# Mutations in an antibody Fv modelled against a Bacteroides DUF4248 domain-containing protein

Target sequence: MEEKFKPKSYSKTELSRKYNPHLCDRSAQRTLMKWIEHNKELSEQLICTGFSKMDRLFTPRQVQLIVSFLGEP

Starting Fv: VH: QVQLQESGPGLVAPSQSLSITCTVSGFSLTFNNVNWVRQPPGKGLEWLGMINSEDFSRYNSALKSRLSISKDNSKSQVFLKMNSLHTDDTARYYCARIKIQVLHYWGQGTTVTVSS VL: DIVLTQSPASLSASVGETVTITCRASGNLDDQLAWYQQKQGKSPQLLVYYGDIRADGVPSRFSGSGSGTQYSLKINSLQPDDFGSYYCQHFDSDQTFGGGTKLEIK

Predicted complex (target, then binder):
Amino acid sequence: MEEKFKPKSYSKTELSRKYNPHLCDRSAQRTLMKWIEHNKELSEQLICTGFSKMDRLFTPRQVQLIVSFLGEP
Amino acid sequence: QVQLQESGPGLVAPSQSLSITCTVSGFSLTFNNVNWVRQPPGKGLEWLGMINSEDFSRYNSALKSRLSISKDNSKSQVFLKMNSLHTDDTARYYCARIKIQVLHYWGQGTTVTVSS
Amino acid sequence: DIVLTQSPASLSASVGETVTITCRASGNLDDQLAWYQQKQGKSPQLLVYYGDIRADGVPSRFSGSGSGTQYSLKINSLQPDDFGSYYCQHFDSDQTFGGGTKLEIK
Repeated sequence: MEEKFKPKSYSKTELSRKYNPHLCDRSAQRTLMKWIEHNKELSEQLICTGFSKMDRLFTPRQVQLIVSFLGEP
Repeated sequence: QVQLQESGPGLVAPSQSLSITCTVSGFSLTFNNVNWVRQPPGKGLEWLGMINSEDFSRYNSALKSRLSISKDNSKSQVFLKMNSLHTDDTARYYCARIKIQVLHYWGQGTTVTVSS
Repeated sequence: DIVLTQSPASLSASVGETVTITCRASGNLDDQLAWYQQKQGKSPQLLVYYGDIRADGVPSRFSGSGSGTQYSLKINSLQPDDFGSYYCQHFDSDQTFGGGTKLEIK
């Protein structure tokens, strides 16, 4: 059974762990941010929401955008 | 249980349009990215395009002028339309759902033959 | 536009042998490469993603390696069930597939 993903706010660490549960927190965060940066359309839409790479949290809208482009964790 | 199932016309004449429906279950189109891939007989896989939950669409640049992808969230359906068919558009057409950026779940595919 | 070149296009091998299939890219993929297996008459199935991460349920005799512009899929100790076609794929905003490798078991 696939675990149901909830569209809520996540810390950068929390969402990163969901995408890469086998990596340590630092590596998981770095990897997720690399995936976001590599996806030009996702990056542009996140910037339009006011996202900064210094942010520690993703808003529910930002989580929705990330999942819409990268798929569910 | 995640499932995708393609339904298409089977046989279509050249110069006509192709319409294929991907019906999904076990996941929501309000959260997911669905892709289309085709495979001509005896040949390799060719990506056609995608639509995501934000209704953003992207297409294979070589086919872009002939392709349209749309969806109906309430019916759990994604639609592929291709205009101006040629015989070399004969292929098995798949829809697939991404997870962690990769084509993790595939439908069984539907064969479309373009012939006079 | 990234072009993926798979080699060999086809090969035959015996059960128990080890084979390696390669995928060469025209530009840096930054590890955004996946491998799929397609058994005859079936849909493709994911084997490996991000160059070297095995998908759930994939036997450890399948392994991916490589970086940059050159990637490999190695299949140790071939089983009869391993015959079919193998495709590499670059996943980015666009999706690009290699031409495929057909593996025939003697």

The site combines helical residues, including K34, W35, H38 and R61 through L70, with loop residues, including the C-terminal G71, E72 and P73. Initially, CDR-H1 and CDR-H2 lie around Q64 and S68, CDR-H3 pairs with the backbone of L70 and E72, and the light chain meets W35 and H38.

Binder residues carry H: (heavy) or L: (light) and are numbered sequentially along each chain. Target residues have no prefix. All structures and outcomes are computed predictions, not experimental measurements. Each variant is built on and compared with the current lead, initially the starting Fv.

## H:I98Y

H:I98Y, in CDR-H3, underperforms in silico. Isoleucine rests against L70 and G71, whereas tyrosine reaches only L70. The backbone hydrogen bond from H:I100 to L70 also disappears, suggesting that the bulky ring disturbs the loop's fit.

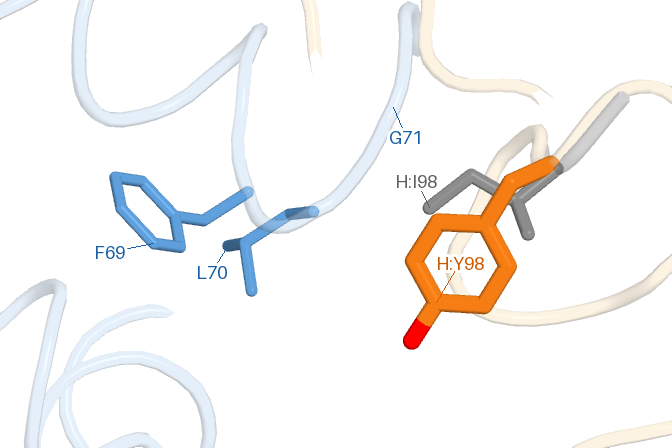
H:I98Y beside F69, L70 and G71, with the old side chain gray, the new one orange and target residues blue. Only one of the repeated predictions is pictured each time, with dashes for its possible hydrogen bonds; the description keeps to bonds found in a majority of the models.

## L:D30E/L:Q32N

The calculation is indifferent to L:D30E/L:Q32N in CDR-L1. Either acid at L:30 packs against H38. The shorter L:N32 gives up glutamine's hydrogen bond to H38 and only grazes W35 and H38, so that bond appears dispensable.

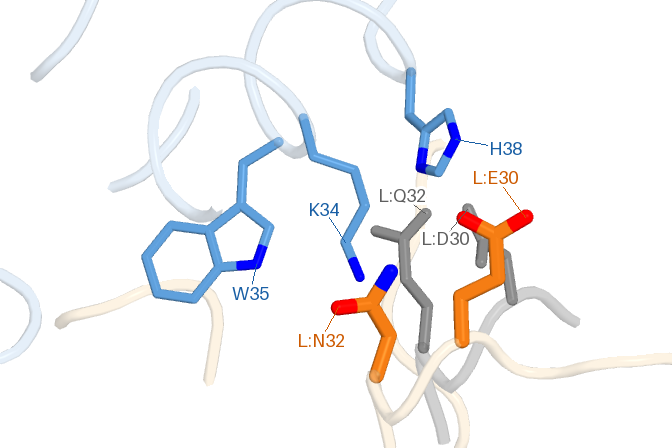
L:D30E/L:Q32N near K34, W35 and H38.

## H:R97G/L:D30E/L:D92E

H:R97G/L:D30E/L:D92E is predicted to be harmless. Glycine removes a CDR-H3 salt bridge to E72. Meanwhile, L:E30 forms one with K34, and L:E92 in CDR-L3 sits more closely against H38. These gains may offset the loss, but the starting Fv remains the lead.

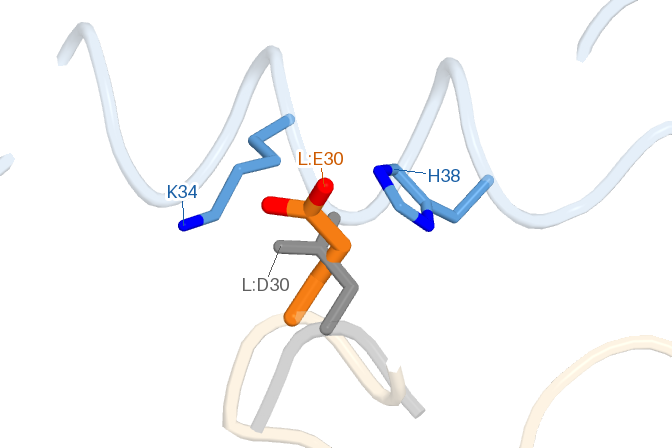
L:D30E with K34 and H38.

## L:Q32F

L:Q32F is predicted to stabilize the complex and becomes the current lead. Glutamine hydrogen-bonds and packs with H38, while phenylalanine spreads across K34, W35 and H38. Its ring probably suits this helical face of two aromatic residues and a lysine's hydrocarbon stem. L:D92 also takes over from L:D30 in packing against H38.

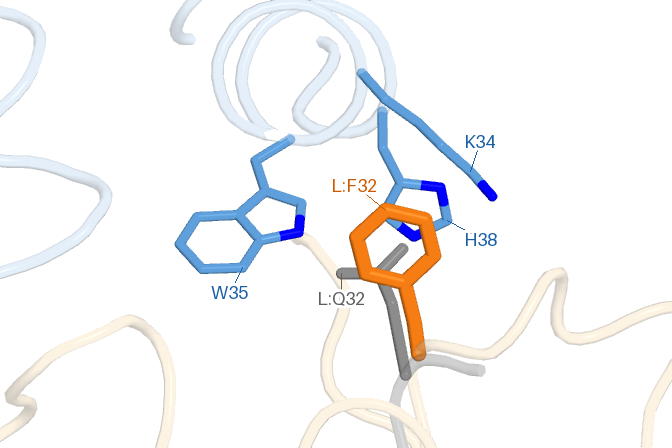
L:Q32F against K34, W35 and H38.

## H:I98L/L:I53N/L:D92S

H:I98L/L:I53N/L:D92S outperforms the current lead in silico, and all three mutations are carried forward. In this background H:I98 only skims F69 through E72, whereas leucine settles against L70. In CDR-L2, L:N53 loses a marginal contact with N20, and L:S92 preserves aspartate's hydrogen bond and packing with H38. Better hydrophobic fit at H:98 is plausible, but no mutation is tested alone.

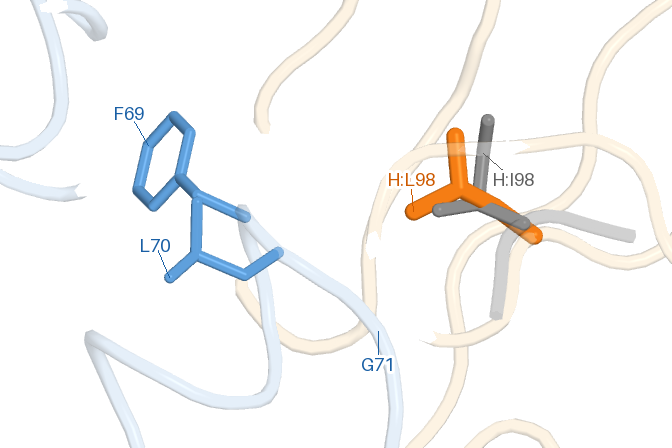
H:I98L next to F69, L70 and G71.

## H:F31Y

H:F31Y, in CDR-H1, leaves the prediction essentially unchanged and is not kept. Both rings lie against P7, and tyrosine's additional contact with Q64 brings no evident benefit.

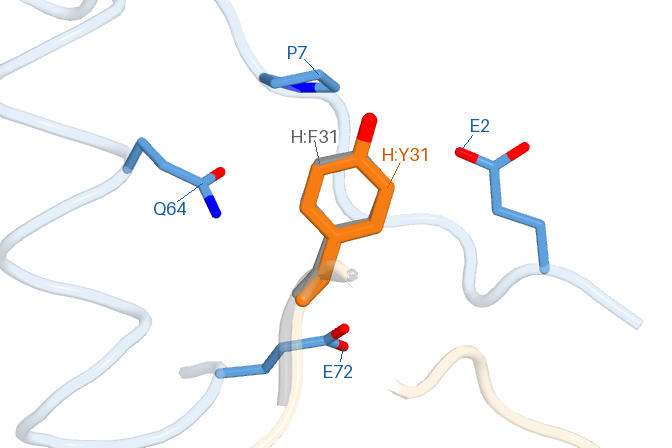
H:F31Y among E2, P7, Q64 and E72.

## H:N32R

H:N32R is neither favored nor disfavored, so the lead stands. This CDR-H1 position exchanges a hydrogen bond to E72 for a salt bridge, while H:N33 and H:S53 gain hydrogen bonds nearby. A neutral donor apparently serves E72 about as well as a positive charge.

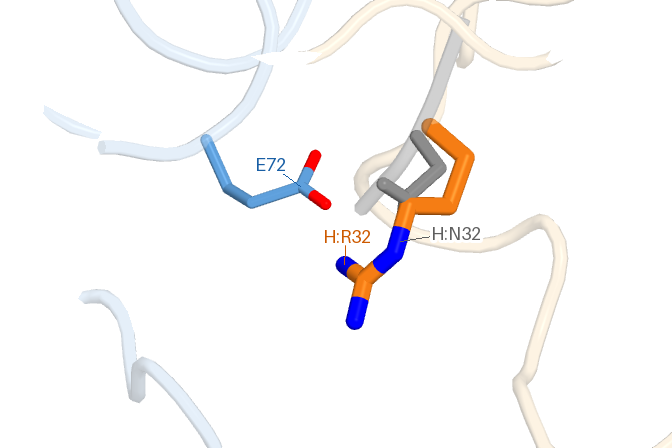
H:N32R facing E72.

## H:E54L/H:I100G/L:F32Y

H:E54L/H:I100G/L:F32Y is predicted to destabilize the complex severely. In CDR-H2, leucine packs against Q64 and S68 but cannot replace glutamate's salt bridge to R61 or hydrogen bond to Q64. H:G100 keeps the CDR-H3 backbone pairing while losing contact with Y19, W35 and P73. L:Y32 trades packing on K34 for a hydrogen bond to its backbone. Any of these changes could contribute.

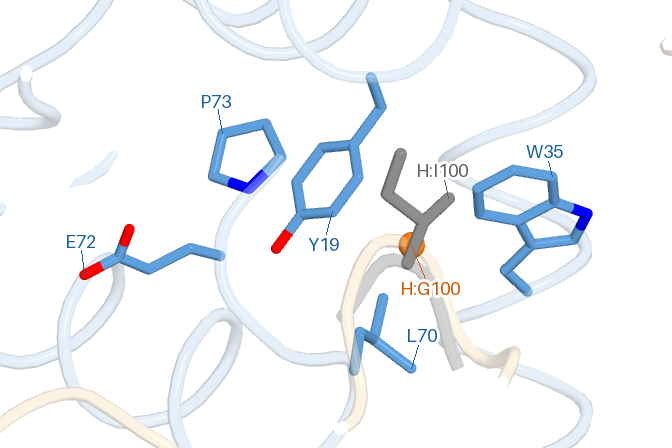
H:I100G with Y19, W35, L70, E72 and P73.

## H:L98I/L:Y50F

The calculation disfavors H:L98I/L:Y50F. The restored isoleucine makes only glancing contact with L70 and G71. In CDR-L2, phenylalanine stays against W35 but loses tyrosine's hydrogen bond to K34 and its packing with T31. Both positions lose contact, so their effects cannot be separated.

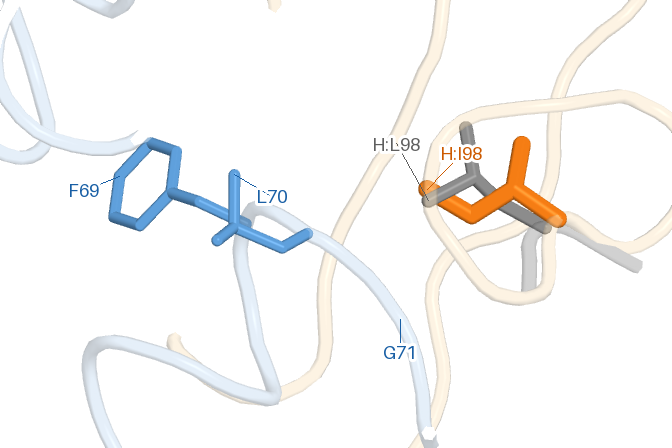
H:L98I beside F69, L70 and G71.

## H:N52D/H:E54F/H:Y105T

H:N52D/H:E54F/H:Y105T underperforms by a wide margin in silico. H:F54 lies against Q64, L65 and S68 without glutamate's polar bonds. H:D52 largely withdraws from S68, and H:F56 loses E41 and F69, suggesting a broader disturbance of CDR-H2. In CDR-H3, threonine drops the hydrogen bond from H:Y105 to E2.

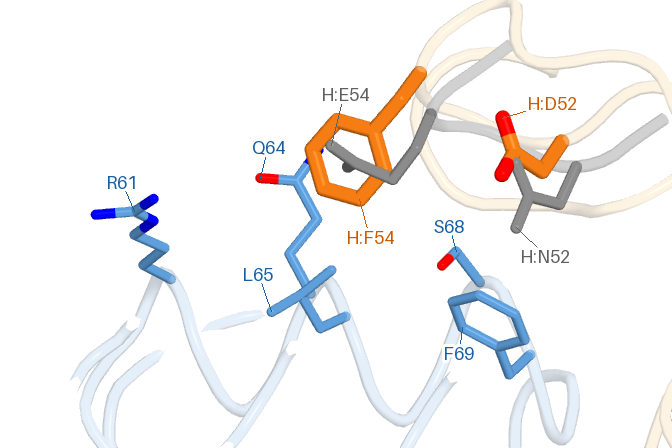
H:N52D/H:E54F near R61, Q64, L65, S68 and F69.

## H:F31E/H:E54N/H:K99N

H:F31E/H:E54N/H:K99N is predicted to be harmful. H:E31 gives up P7 and puts a negative charge near E72. H:N54 retains the Q64 hydrogen bond but not the R61 salt bridge. In CDR-H3, H:N99 replaces lysine's E2 salt bridge and P73 packing with a hydrogen bond to the E72 backbone. All three changes plausibly worsen the charge match.

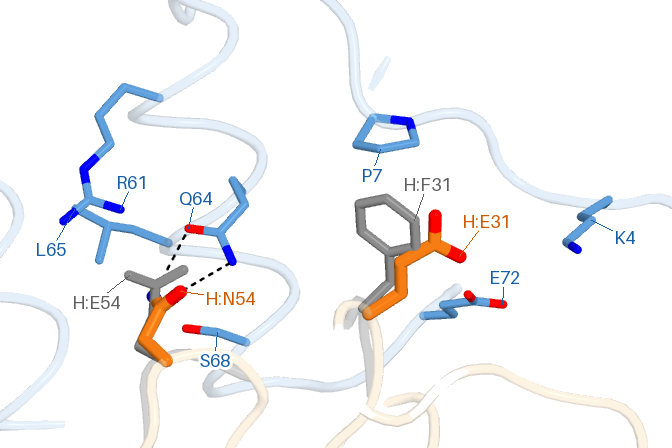
H:F31E/H:E54N with P7, R61, Q64, E72 and neighboring target residues.

## H:N32G/H:K99D/L:L29Q

H:N32G/H:K99D/L:L29Q is strongly disfavored by the calculation. Glycine abandons E72, and aspartate loses E2 and P73, only brushing L70 through E72. An acid is probably ill suited to this already acidic region. L:29, in CDR-L1, has no consistent target contact as either residue, though an indirect effect is possible.

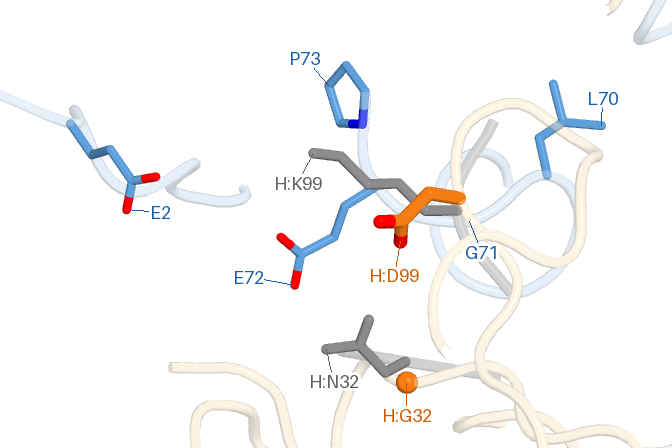
H:N32G/H:K99D near E2 and L70 through P73.

## L:Y50E

L:Y50E is predicted to destabilize the complex. Glutamate forms a salt bridge with K34 and both hydrogen-bonds and packs with W35, but contact with T31 disappears, as does the L:D30 salt bridge to K34. Phenylalanine also misses T31, so tyrosine's full reach may matter more here than an added charge.

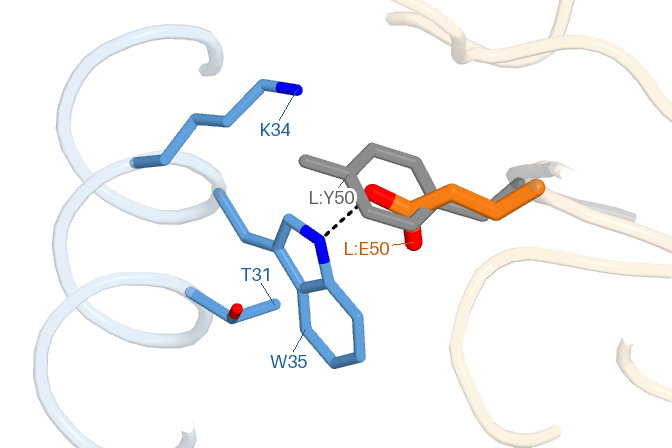
L:Y50E with T31, K34 and W35.

## H:I100A

H:I100A is predicted to be harmless but is not adopted. Alanine loses W35 and P73 while keeping Y19 and the backbone hydrogen bonds to L70 and E72. H:S53 and H:E54 gain hydrogen bonds to S68. Isoleucine's bulk thus seems unnecessary, which hints that the earlier H:I100G variant suffers from its other mutations or from glycine's flexibility.

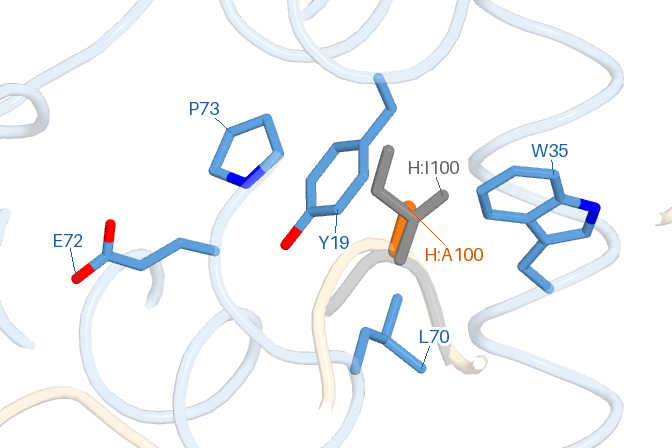
H:I100A among Y19, W35, L70, E72 and P73.

## L:D30N

L:D30N makes no appreciable difference in silico, and the lead is unchanged. Aspartate packs and forms a salt bridge and backbone hydrogen bond with K34, whereas asparagine merely grazes H38. L:F32 and L:Y50 also lose contacts with K34. The contacts do not explain why these losses cost so little.

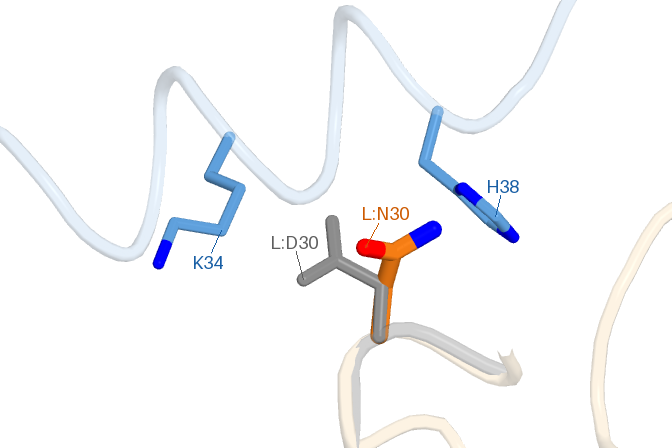
L:D30N near K34 and H38.

## H:F31I/H:I100R

The calculation favors H:F31I/H:I100R, which becomes the current lead. H:I31 keeps the P7 contact and adds packing against E72. H:R100 leaves Y19 and W35, lies against P21 and P73, and hydrogen-bonds to the backbones of K18 and P73, while preserving the pairing with L70 and E72. Arginine's length and multiple donors may let it bridge these two target segments, although neither mutation is isolated.

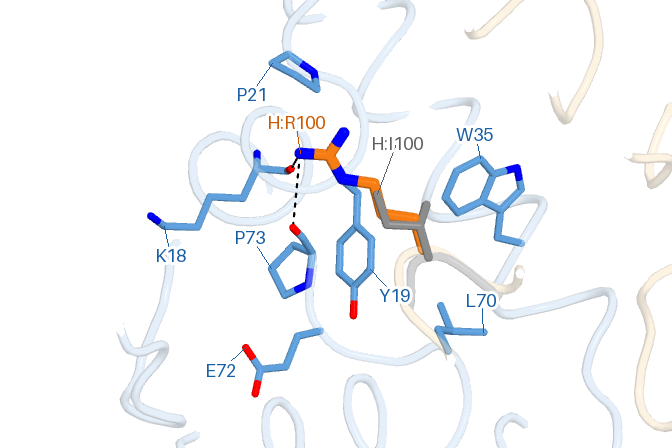
H:I100R with K18, Y19, P21, W35, L70, E72 and P73.

## The best design and what the predictions favor

The best design carries H:F31I/H:I98L/H:I100R/L:Q32F/L:I53N/L:D92S. It far outperforms the starting Fv in silico, and its interface is modelled with confidence.

Final Fv: VH: QVQLQESGPGLVAPSQSLSITCTVSGFSLTINNVNWVRQPPGKGLEWLGMINSEDFSRYNSALKSRLSISKDNSKSQVFLKMNSLHTDDTARYYCARLKRQVLHYWGQGTTVTVSS VL: DIVLTQSPASLSASVGETVTITCRASGNLDDFLAWYQQKQGKSPQLLVYYGDNRADGVPSRFSGSGSGTQYSLKINSLQPDDFGSYYCQHFSSDQTFGGGTKLEIK

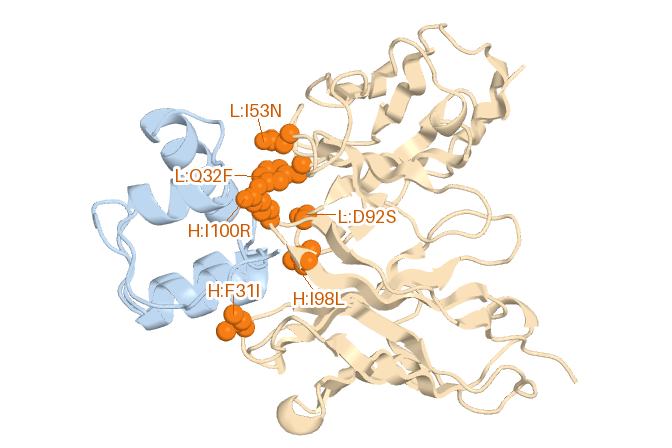
The whole final complex, with the target pale blue, the binder pale orange and side chains that differ from the start as orange spheres.

The predictions favor a CDR-H3 whose backbone pairs with L70 and E72 through H:100 and H:101. The best design supports this with leucine at H:98 against L70 and arginine at H:100 reaching K18 and P73, though both arrive with other mutations.

On the helix bearing W35, they favor phenylalanine at L:32, the only gain traced to a single mutation, and tyrosine at L:50. The L:30 salt bridge to K34 appears optional.

Elsewhere, the preferred pattern is glutamate at H:54 for R61 and Q64, a nonpolar contact with P7 at H:31, a hydrogen-bond donor at H:32 for E72, and lysine at H:99 near E2 and P73. Every variant replacing H:E54 or H:K99 is disfavored, but always in combination.

The calculations argue against tyrosine at H:98 and glutamate at L:50 and, less directly, against acids at H:31 or H:99 near E72 and hydrophobic replacements for H:E54.